Q: What is the target?

A: It is bacterial GuaB, the inosine-5'-monophosphate dehydrogenase of guanine nucleotide synthesis, or a portion of it. All structures and outcomes here are computed, not measured.

Q: The target sequence is MKTARQVLESKPSQAIYSVPPTATVYAALQLMAEKGIGALLVIEHGAIQGIVSERDYARKVILMQRTSRETLVRDIMTNAVIYVGASQTTDECMALMTRHRLRHLPVMEGEELIGMLSIGDLVKDIISEQQFIIEQLEHYITGGGR

The starting 72-residue minibinder is SEEVRYWNPFTGRYETITVEEFKKLYRRAYNAAASPEEKRIVYKLGILYFMLDEEYKAPIVETFLRIIKANQ

Predicted complex (target, then binder):
């Protein structure tokens, strides 16, 4: 069973992306598009204030007939952030995501933010595990190439 | 009700799957899975499927097809 840390370490990049709460939603969306990610941490003075996502934009800006250039991240972000520890298992992370309908979990080691785990990261990890099982079955059936 | 477009490695083309077809595929994959470990994987992906955006759904469909094929 992998931990949150192990899943983060398997990602192509361990960079952590953030915006201040005073950033426009437009600026946050530009950063998300540039980095190929669906959410950002909202950080002010080194403290996590929330999480903003593409889904927040869709639900709280577009459907509310606001504009992303006039709306601030603090006005749509998720304030009640649920964290996971670096040693918590992927099953525990999945349980939190399903119970609370979350798609992102910041990962902490003590007081240190070490990354953000997405539901897509969990899916990729589970699929990679299954692909390995299939490859082991093929190897066993063929006698390891003997 | 929305359809998901996915690559079918066994027909060599893109196909679509509805929610109801996915539920049937889930049951087939779960029953075909040979080990408790594979059954847990099918179960987890089946739950996550309904929380995901479309781009992450397609790899789950392909995974279930591969499990079914590998365990025939």
């Amino acid at each position: 069973m992998k931990t949150a840390r192990q899943v983060l370490e398997s990602k192509p990049s361990q960079a952590i992306y953030s915006v201040p709460p005073t950033a426009t939603v437009y600026a946050a969306l530009q950063l998300m598009a540039e980095k190929g990610i669906g959410a950002l941490l909202v950080i002010e003075h080194g403290a996590i204030q929330g999480i903003v996502s593409e889904r927040d934009y869709a639900r709280k800006v577009i459907l509310m007939q606001r504009t992303s250039r006039e709306t601030l991240v603090r006005d749509i972000m998720t304030n009640a952030v649920i964290y996971v520890g670096a040693s918590q298992t992927t099953d525990e992370c999945m349980a939190l995501m399903t119970r609370h309908r979350l798609r992102h979990l910041p990962v902490m080691e003590g007081e240190e933010l070490i990354g953000m785990l997405s539901i897509g990261d969990l899916v990729k990890d589970i699929i990679s595990e299954q692909q390995f099982i299939i490859e082991q079955l093929e190897h066993y059936i063929t006698g390891g190439g003997r | 009700s929305e359809e998901v477009r996915y690559w079918n490695p066994f027909t060599g083309r893109y196909e679509t799957i509805t929610v109801e077809e996915f539920k049937k595929l889930y049951r087939r994959a779960y029953n075909a899975a040979a080990s408790p470990e594979e059954k847990r994987i099918v179960y987890k992906l089946g739950i996550l499927y309904f929380m995901l955006d479309e781009e992450y759904k397609a790899p789950i469909v392909e995974t279930f097809l591969r499990i079914i094929k590998a365990n025939q």

Where is the site?

A: It spans the target's helical residues from D91 to T98 and from I119 to I134, plus the loop from R101 to R103. The binder faces it with its second and third helices. Changes are always in the binder, and residues numbered above 72 are always the target's. Each design is compared with the parent, the best one so far.

Q: Is the L45→D variant predicted to bind the target worse?

A: Yes, far worse, so the parent stays. L45, in helix 2, rests against the target's I126 and I127. With aspartate there is no reliable model of the complex, probably because burying a charge against hydrocarbon is costly.

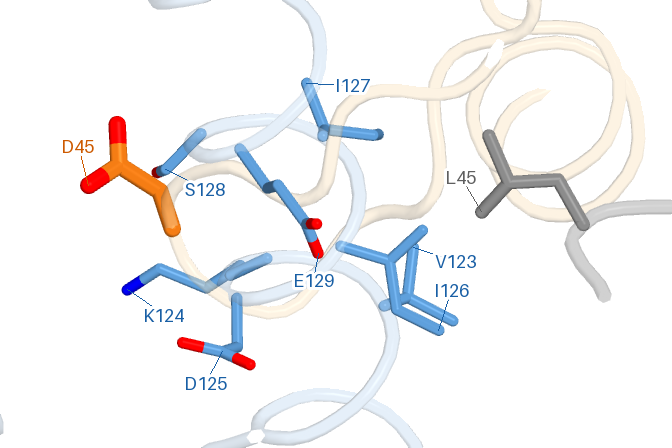
L45→D laid onto the parent's pose near target I126 and I127, with the old side chain gray, the new one orange and target residues blue. Each close-up shows one of several predicted models, with close polar atoms joined by dashes; a bond that most other predictions lack is treated as absent in the text.

Q: Would E37→R be a step backward?

A: No, a predicted step forward, and it becomes the parent. In helix 2, E37 lies close to the target's E129, another negative charge. Arginine forms a salt bridge with E129 and keeps the contact with I133. Relief of the repulsion is a likely source of the gain.

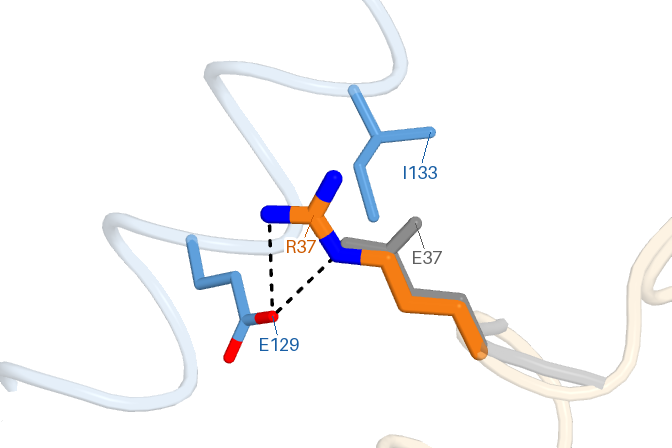
E37→R with target E129 and I133.

Q: Does R37→S/L52→F help, hurt or do neither?

A: It hurts badly in the prediction and is dropped. Serine loses E129 and only grazes I133. In the loop after helix 2, L52 contacts I119 and V123, while phenylalanine keeps only I119. Either loss could be responsible.

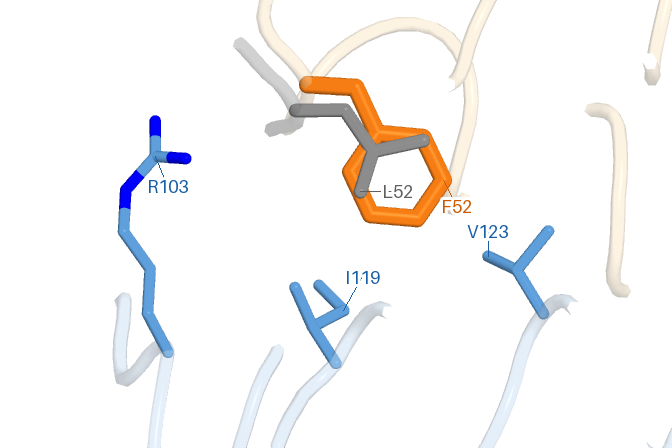
L52→F with target R103, I119 and V123.

Q: Is the effect of Y56→L on affinity positive, negative or null?

A: Positive, as modelled, and it is carried forward. In the parent, Y56 of helix 3 has no consistent contact with the target. Leucine just brushes G120 and V123. The smaller side chain may fit more easily, but such light contacts do not explain the gain.

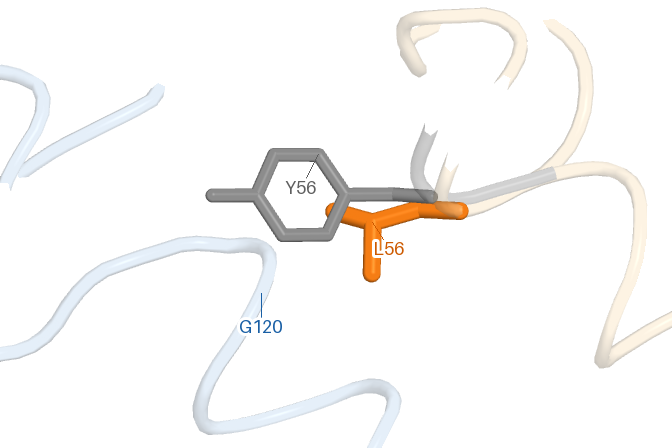
Y56→L with target G120.

Q: Is R40→Y/P59→M affinity-enhancing, affinity-reducing or neutral?

A: It is predicted to enhance affinity and becomes the parent. R40 in helix 2 has no lasting target contact, whereas tyrosine lies against D91 and hydrogen-bonds to it. In helix 3, methionine settles onto I127, which P59 hardly reaches. The binder's D53 loses its salt bridge to the target's R55. Both new contacts look useful, but the credit cannot be divided.

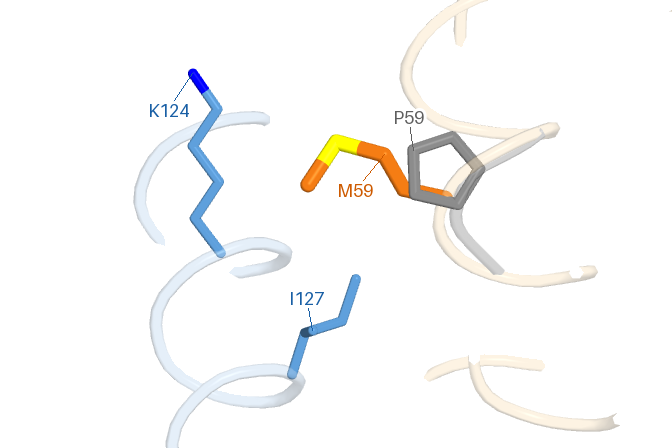
P59→M with target K124 and I127.

Q: Verdict on R66→Q?

A: Neutral in the prediction, so it is not kept. Arginine and glutamine both only skim Q131 and I134, which suggests that this helix 3 position is peripheral.

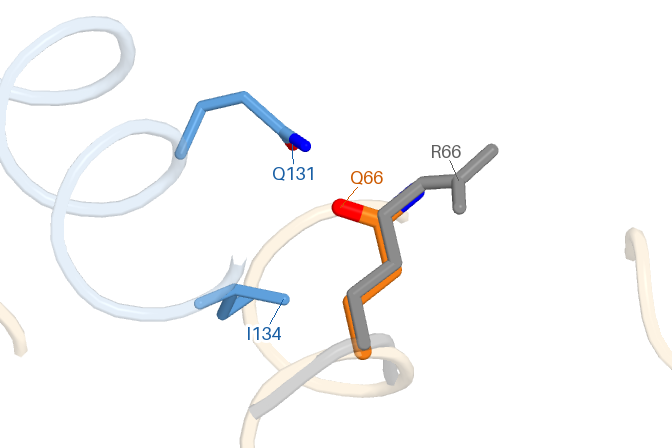
R66→Q with target Q131 and I134.

Q: Is the I67→V variant expected to bind worse?

A: No, about equally, and the parent stays. I67 in helix 3 leans on the target's Q130, and so does valine. The extra carbon apparently adds little.

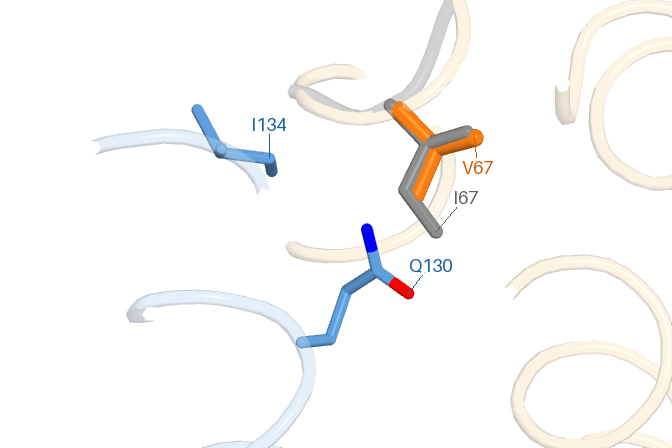
I67→V with target Q130 and I134.

Q: Would R37→Q set the binder back?

A: No, the prediction is more like standing still, and arginine stays. Glutamine replaces the salt bridge to E129 with a hydrogen bond and still contacts I133. A positive charge therefore seems optional, and the earlier gain may owe more to removing the glutamate.

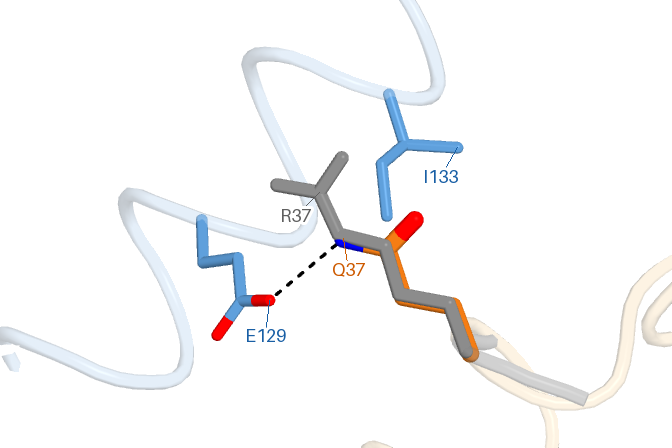
R37→Q with target E129 and I133.

Q: How does L45→E rate: helpful, harmful or neutral?

A: Very harmful, as computed, so it is discarded. Leucine's packing against I126 and I127 gives way to a complex that cannot be placed with confidence. Glutamate is longer than aspartate but presumably pays the same price for bringing a charge to a nonpolar patch.

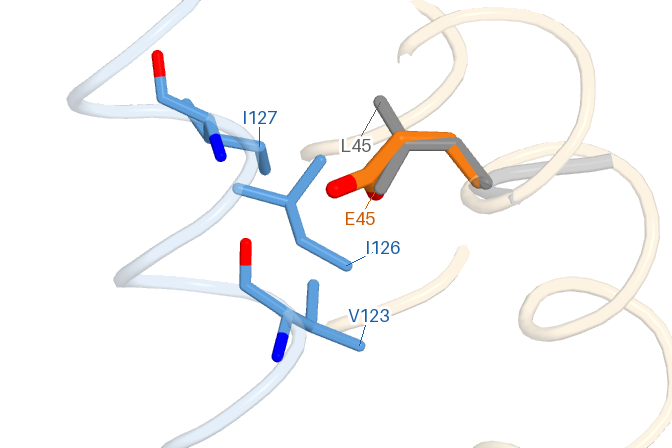
L45→E laid onto the parent's pose near target V123, I126 and I127.

Q: Is the effect of E38→A/L45→E positive, negative or null?

A: Strongly negative in the prediction, and neither change is kept. In the parent, E38 of helix 2 hydrogen-bonds to Q130 and contacts I133, while L45 covers I126 and I127. The variant has no dependable pose. L45→E does that alone, so the alanine's effect is unknown.

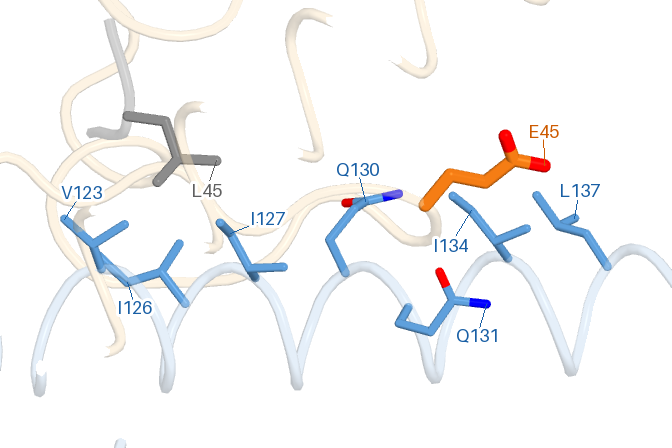
L45→E from the double change, laid onto the parent's pose near target V123, I126 and I127.

Q: How would you classify R37→V/T63→F?

A: As sharply reducing predicted affinity, so the parent stands. Valine gives up E129 and I133 for a faint touch on Q130. In helix 3, phenylalanine keeps T63's contact with Q130 and adds I127. The binder's L45 gains V123, but its E38 loses I133. The added contacts evidently do not compensate, though neither change can be singled out.

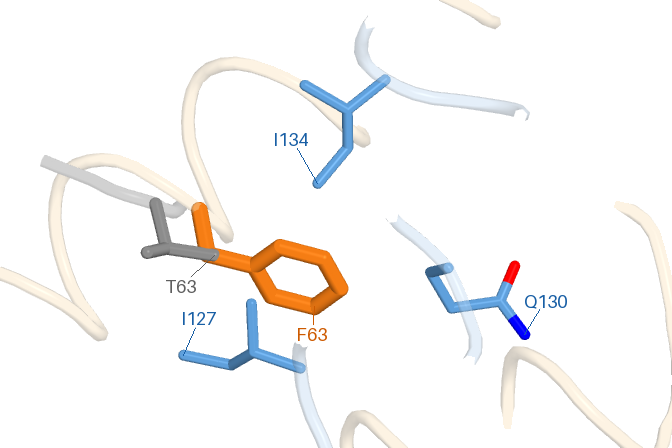
T63→F with target I127, Q130 and I134.

Q: What is the verdict on M51→T?

A: Highly detrimental, as modelled, and methionine stays. From the end of helix 2, M51 nestles among the target's M97, T98, R101 and I119, and makes a backbone hydrogen bond to R103. Threonine keeps only that bond. It is probably too short to fill the space that the long, flexible methionine occupies.

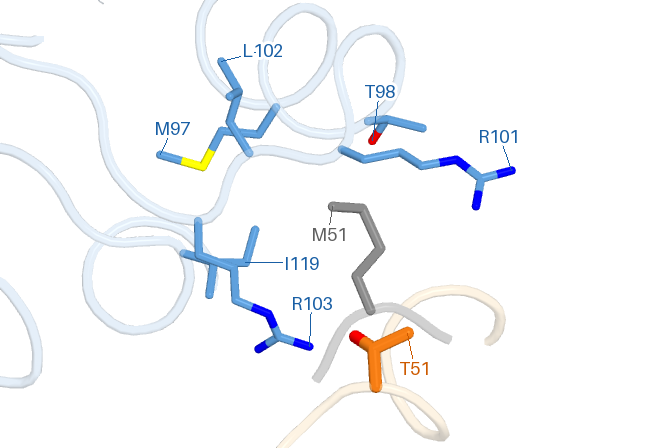
M51→T with target M97, T98, R101, R103 and I119.

Q: Is the R66→E variant going to bind worse?

A: No, it is predicted to bind about equally and is not adopted. Glutamate grazes Q131 and I134 just as arginine does. Both partners are uncharged and barely in reach, which may be why reversing the charge matters so little.

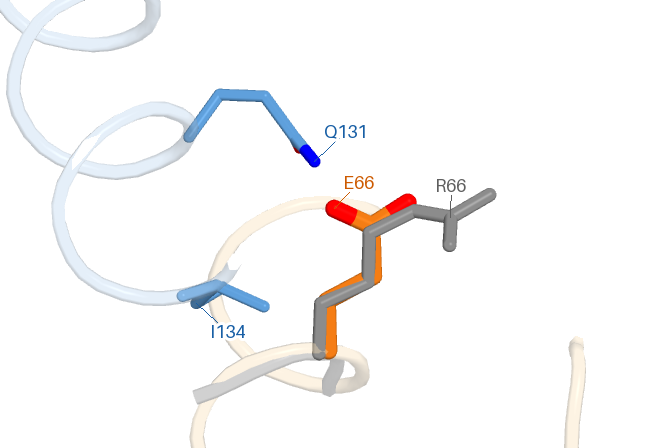
R66→E with target Q131 and I134.

Q: Would K44→P be a step backward?

A: Yes, predicted binding worsens greatly, so lysine stays. K44, in the middle of helix 2, forms a salt bridge with D91 and lies along M94 and I126. Proline retains only M94. The binder's I47 and L48 pick up T98 and its L56 picks up K124, but R37 loses its packing on E129 and I133, and E38 its hydrogen bond to Q130. Proline may distort the helix, so the lost salt bridge need not be the whole cause.

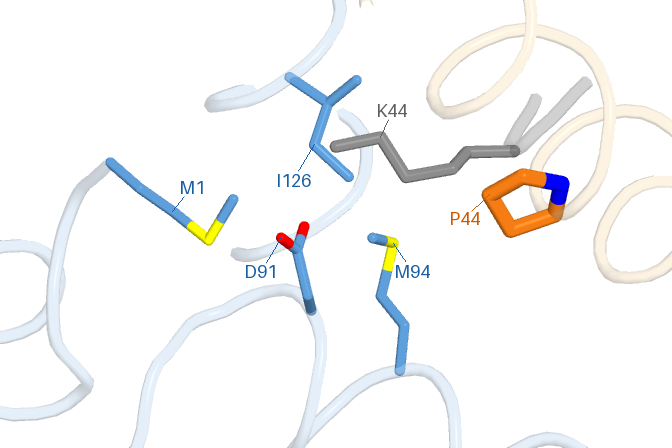
K44→P with target D91, M94 and I126.

Q: Does R66→M help, hurt or make no difference?

A: It makes little predicted difference, and the parent is retained. Like arginine, methionine makes only glancing contact with Q131 and I134. Positive, negative, polar and nonpolar side chains all fare alike here.

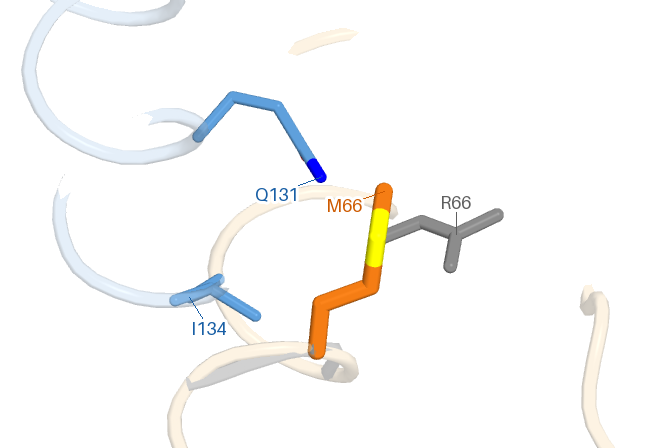
R66→M with target Q131 and I134.

Q: Which way does T63→I move affinity, if at all?

A: Steeply down in the prediction, so threonine stays. T63 sits against Q130, whereas isoleucine loses that contact and scarcely reaches I127. The binder's R37 and E38 also lose I133, and its L56 loses G120. Extra bulk may shift how the binder sits, which would also fit the design with phenylalanine here.

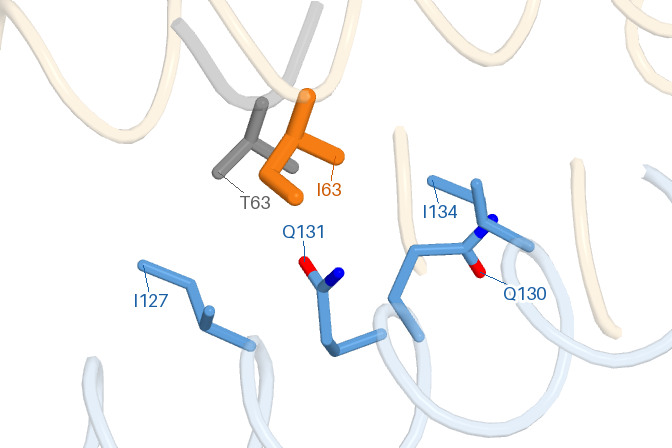
T63→I with target I127, Q130, Q131 and I134.

Q: Does R37→Y/L52→I enhance affinity, reduce it or leave it alone?

A: It leaves predicted affinity about the same and is not carried forward. Tyrosine trades the salt bridge for a hydrogen bond to E129 and still lies against E129 and I133. Isoleucine keeps both of leucine's partners, I119 and V123, and the binder's L56 gains K124. Each replacement seems to do much the same job as the original.

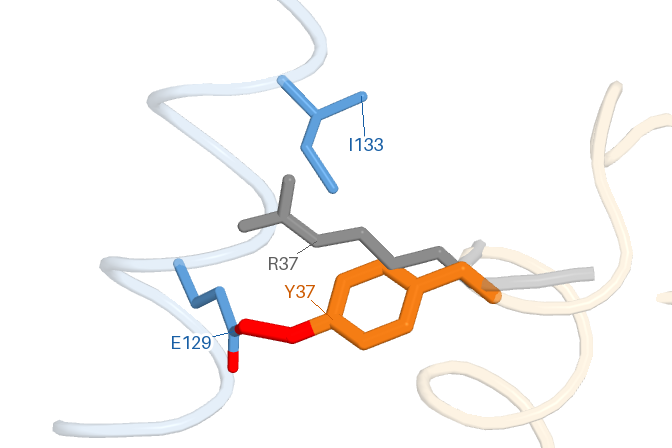
R37→Y with target E129 and I133.

Q: And the verdict on E38→W?

A: Detrimental in the prediction, so glutamate stays. Tryptophan spreads over I133, I134 and L137 but gives up E38's hydrogen bond to Q130, and the binder's R37 loses its packing on E129. The wider nonpolar contact apparently does not repay those losses.

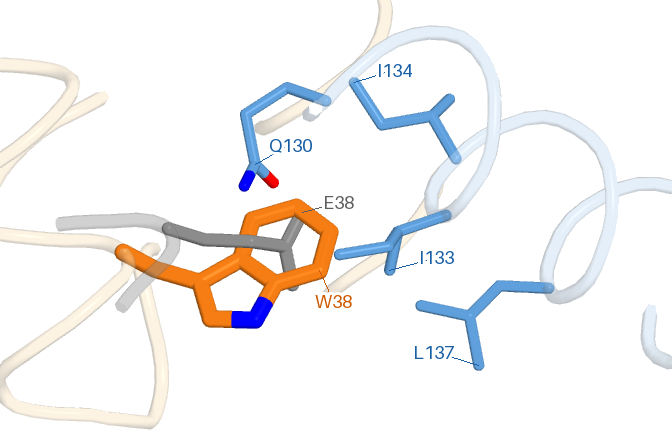
E38→W with target Q130, I133, I134 and L137.

Q: Which design is best overall?

A: The one carrying E37→R/R40→Y/Y56→L/P59→M. It has a confidently modelled interface and is predicted to bind far better than the start.

Its sequence is SEEVRYWNPFTGRYETITVEEFKKLYRRAYNAAASPREKYIVYKLGILYFMLDEELKAMIVETFLRIIKANQ

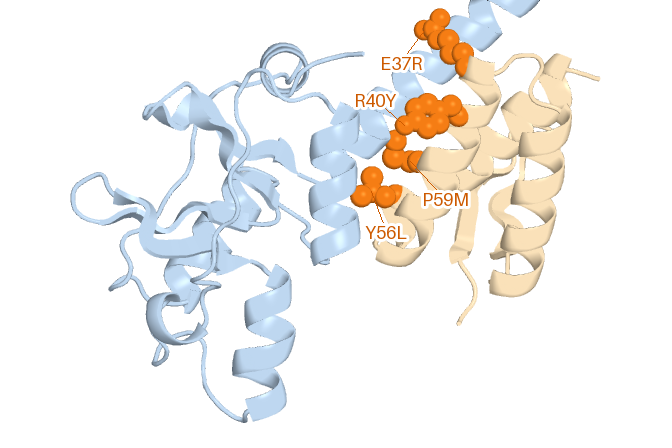
The final complex, with the target pale blue, the binder pale orange and the side chains that differ from the start as orange spheres.

Q: What does this target want from a binder?

A: The predictions favor a nonpolar core on an unbroken helix 2. Binder L45 covers the target's I126 and I127, and the long M51 fits among M97, T98, R101 and I119. Binder I41, I47 and L48 add to this surface, though they are never changed, and leucine or isoleucine at 52 covers I119 and V123.

Around the core, they favor matched polar partners: K44 facing the target's D91, E38 facing Q130, and a side chain at 37 that can bond to E129, such as arginine, glutamine or tyrosine. They also favor leucine over tyrosine at 56, the pairing of Y40 with M59, and the small threonine at 63. Position 66 is tolerant, and 67 accepts valine.

They disfavor acidic residues at 37 or 45, proline at 44, a short side chain like threonine at 51, and extra bulk at 38 or 63.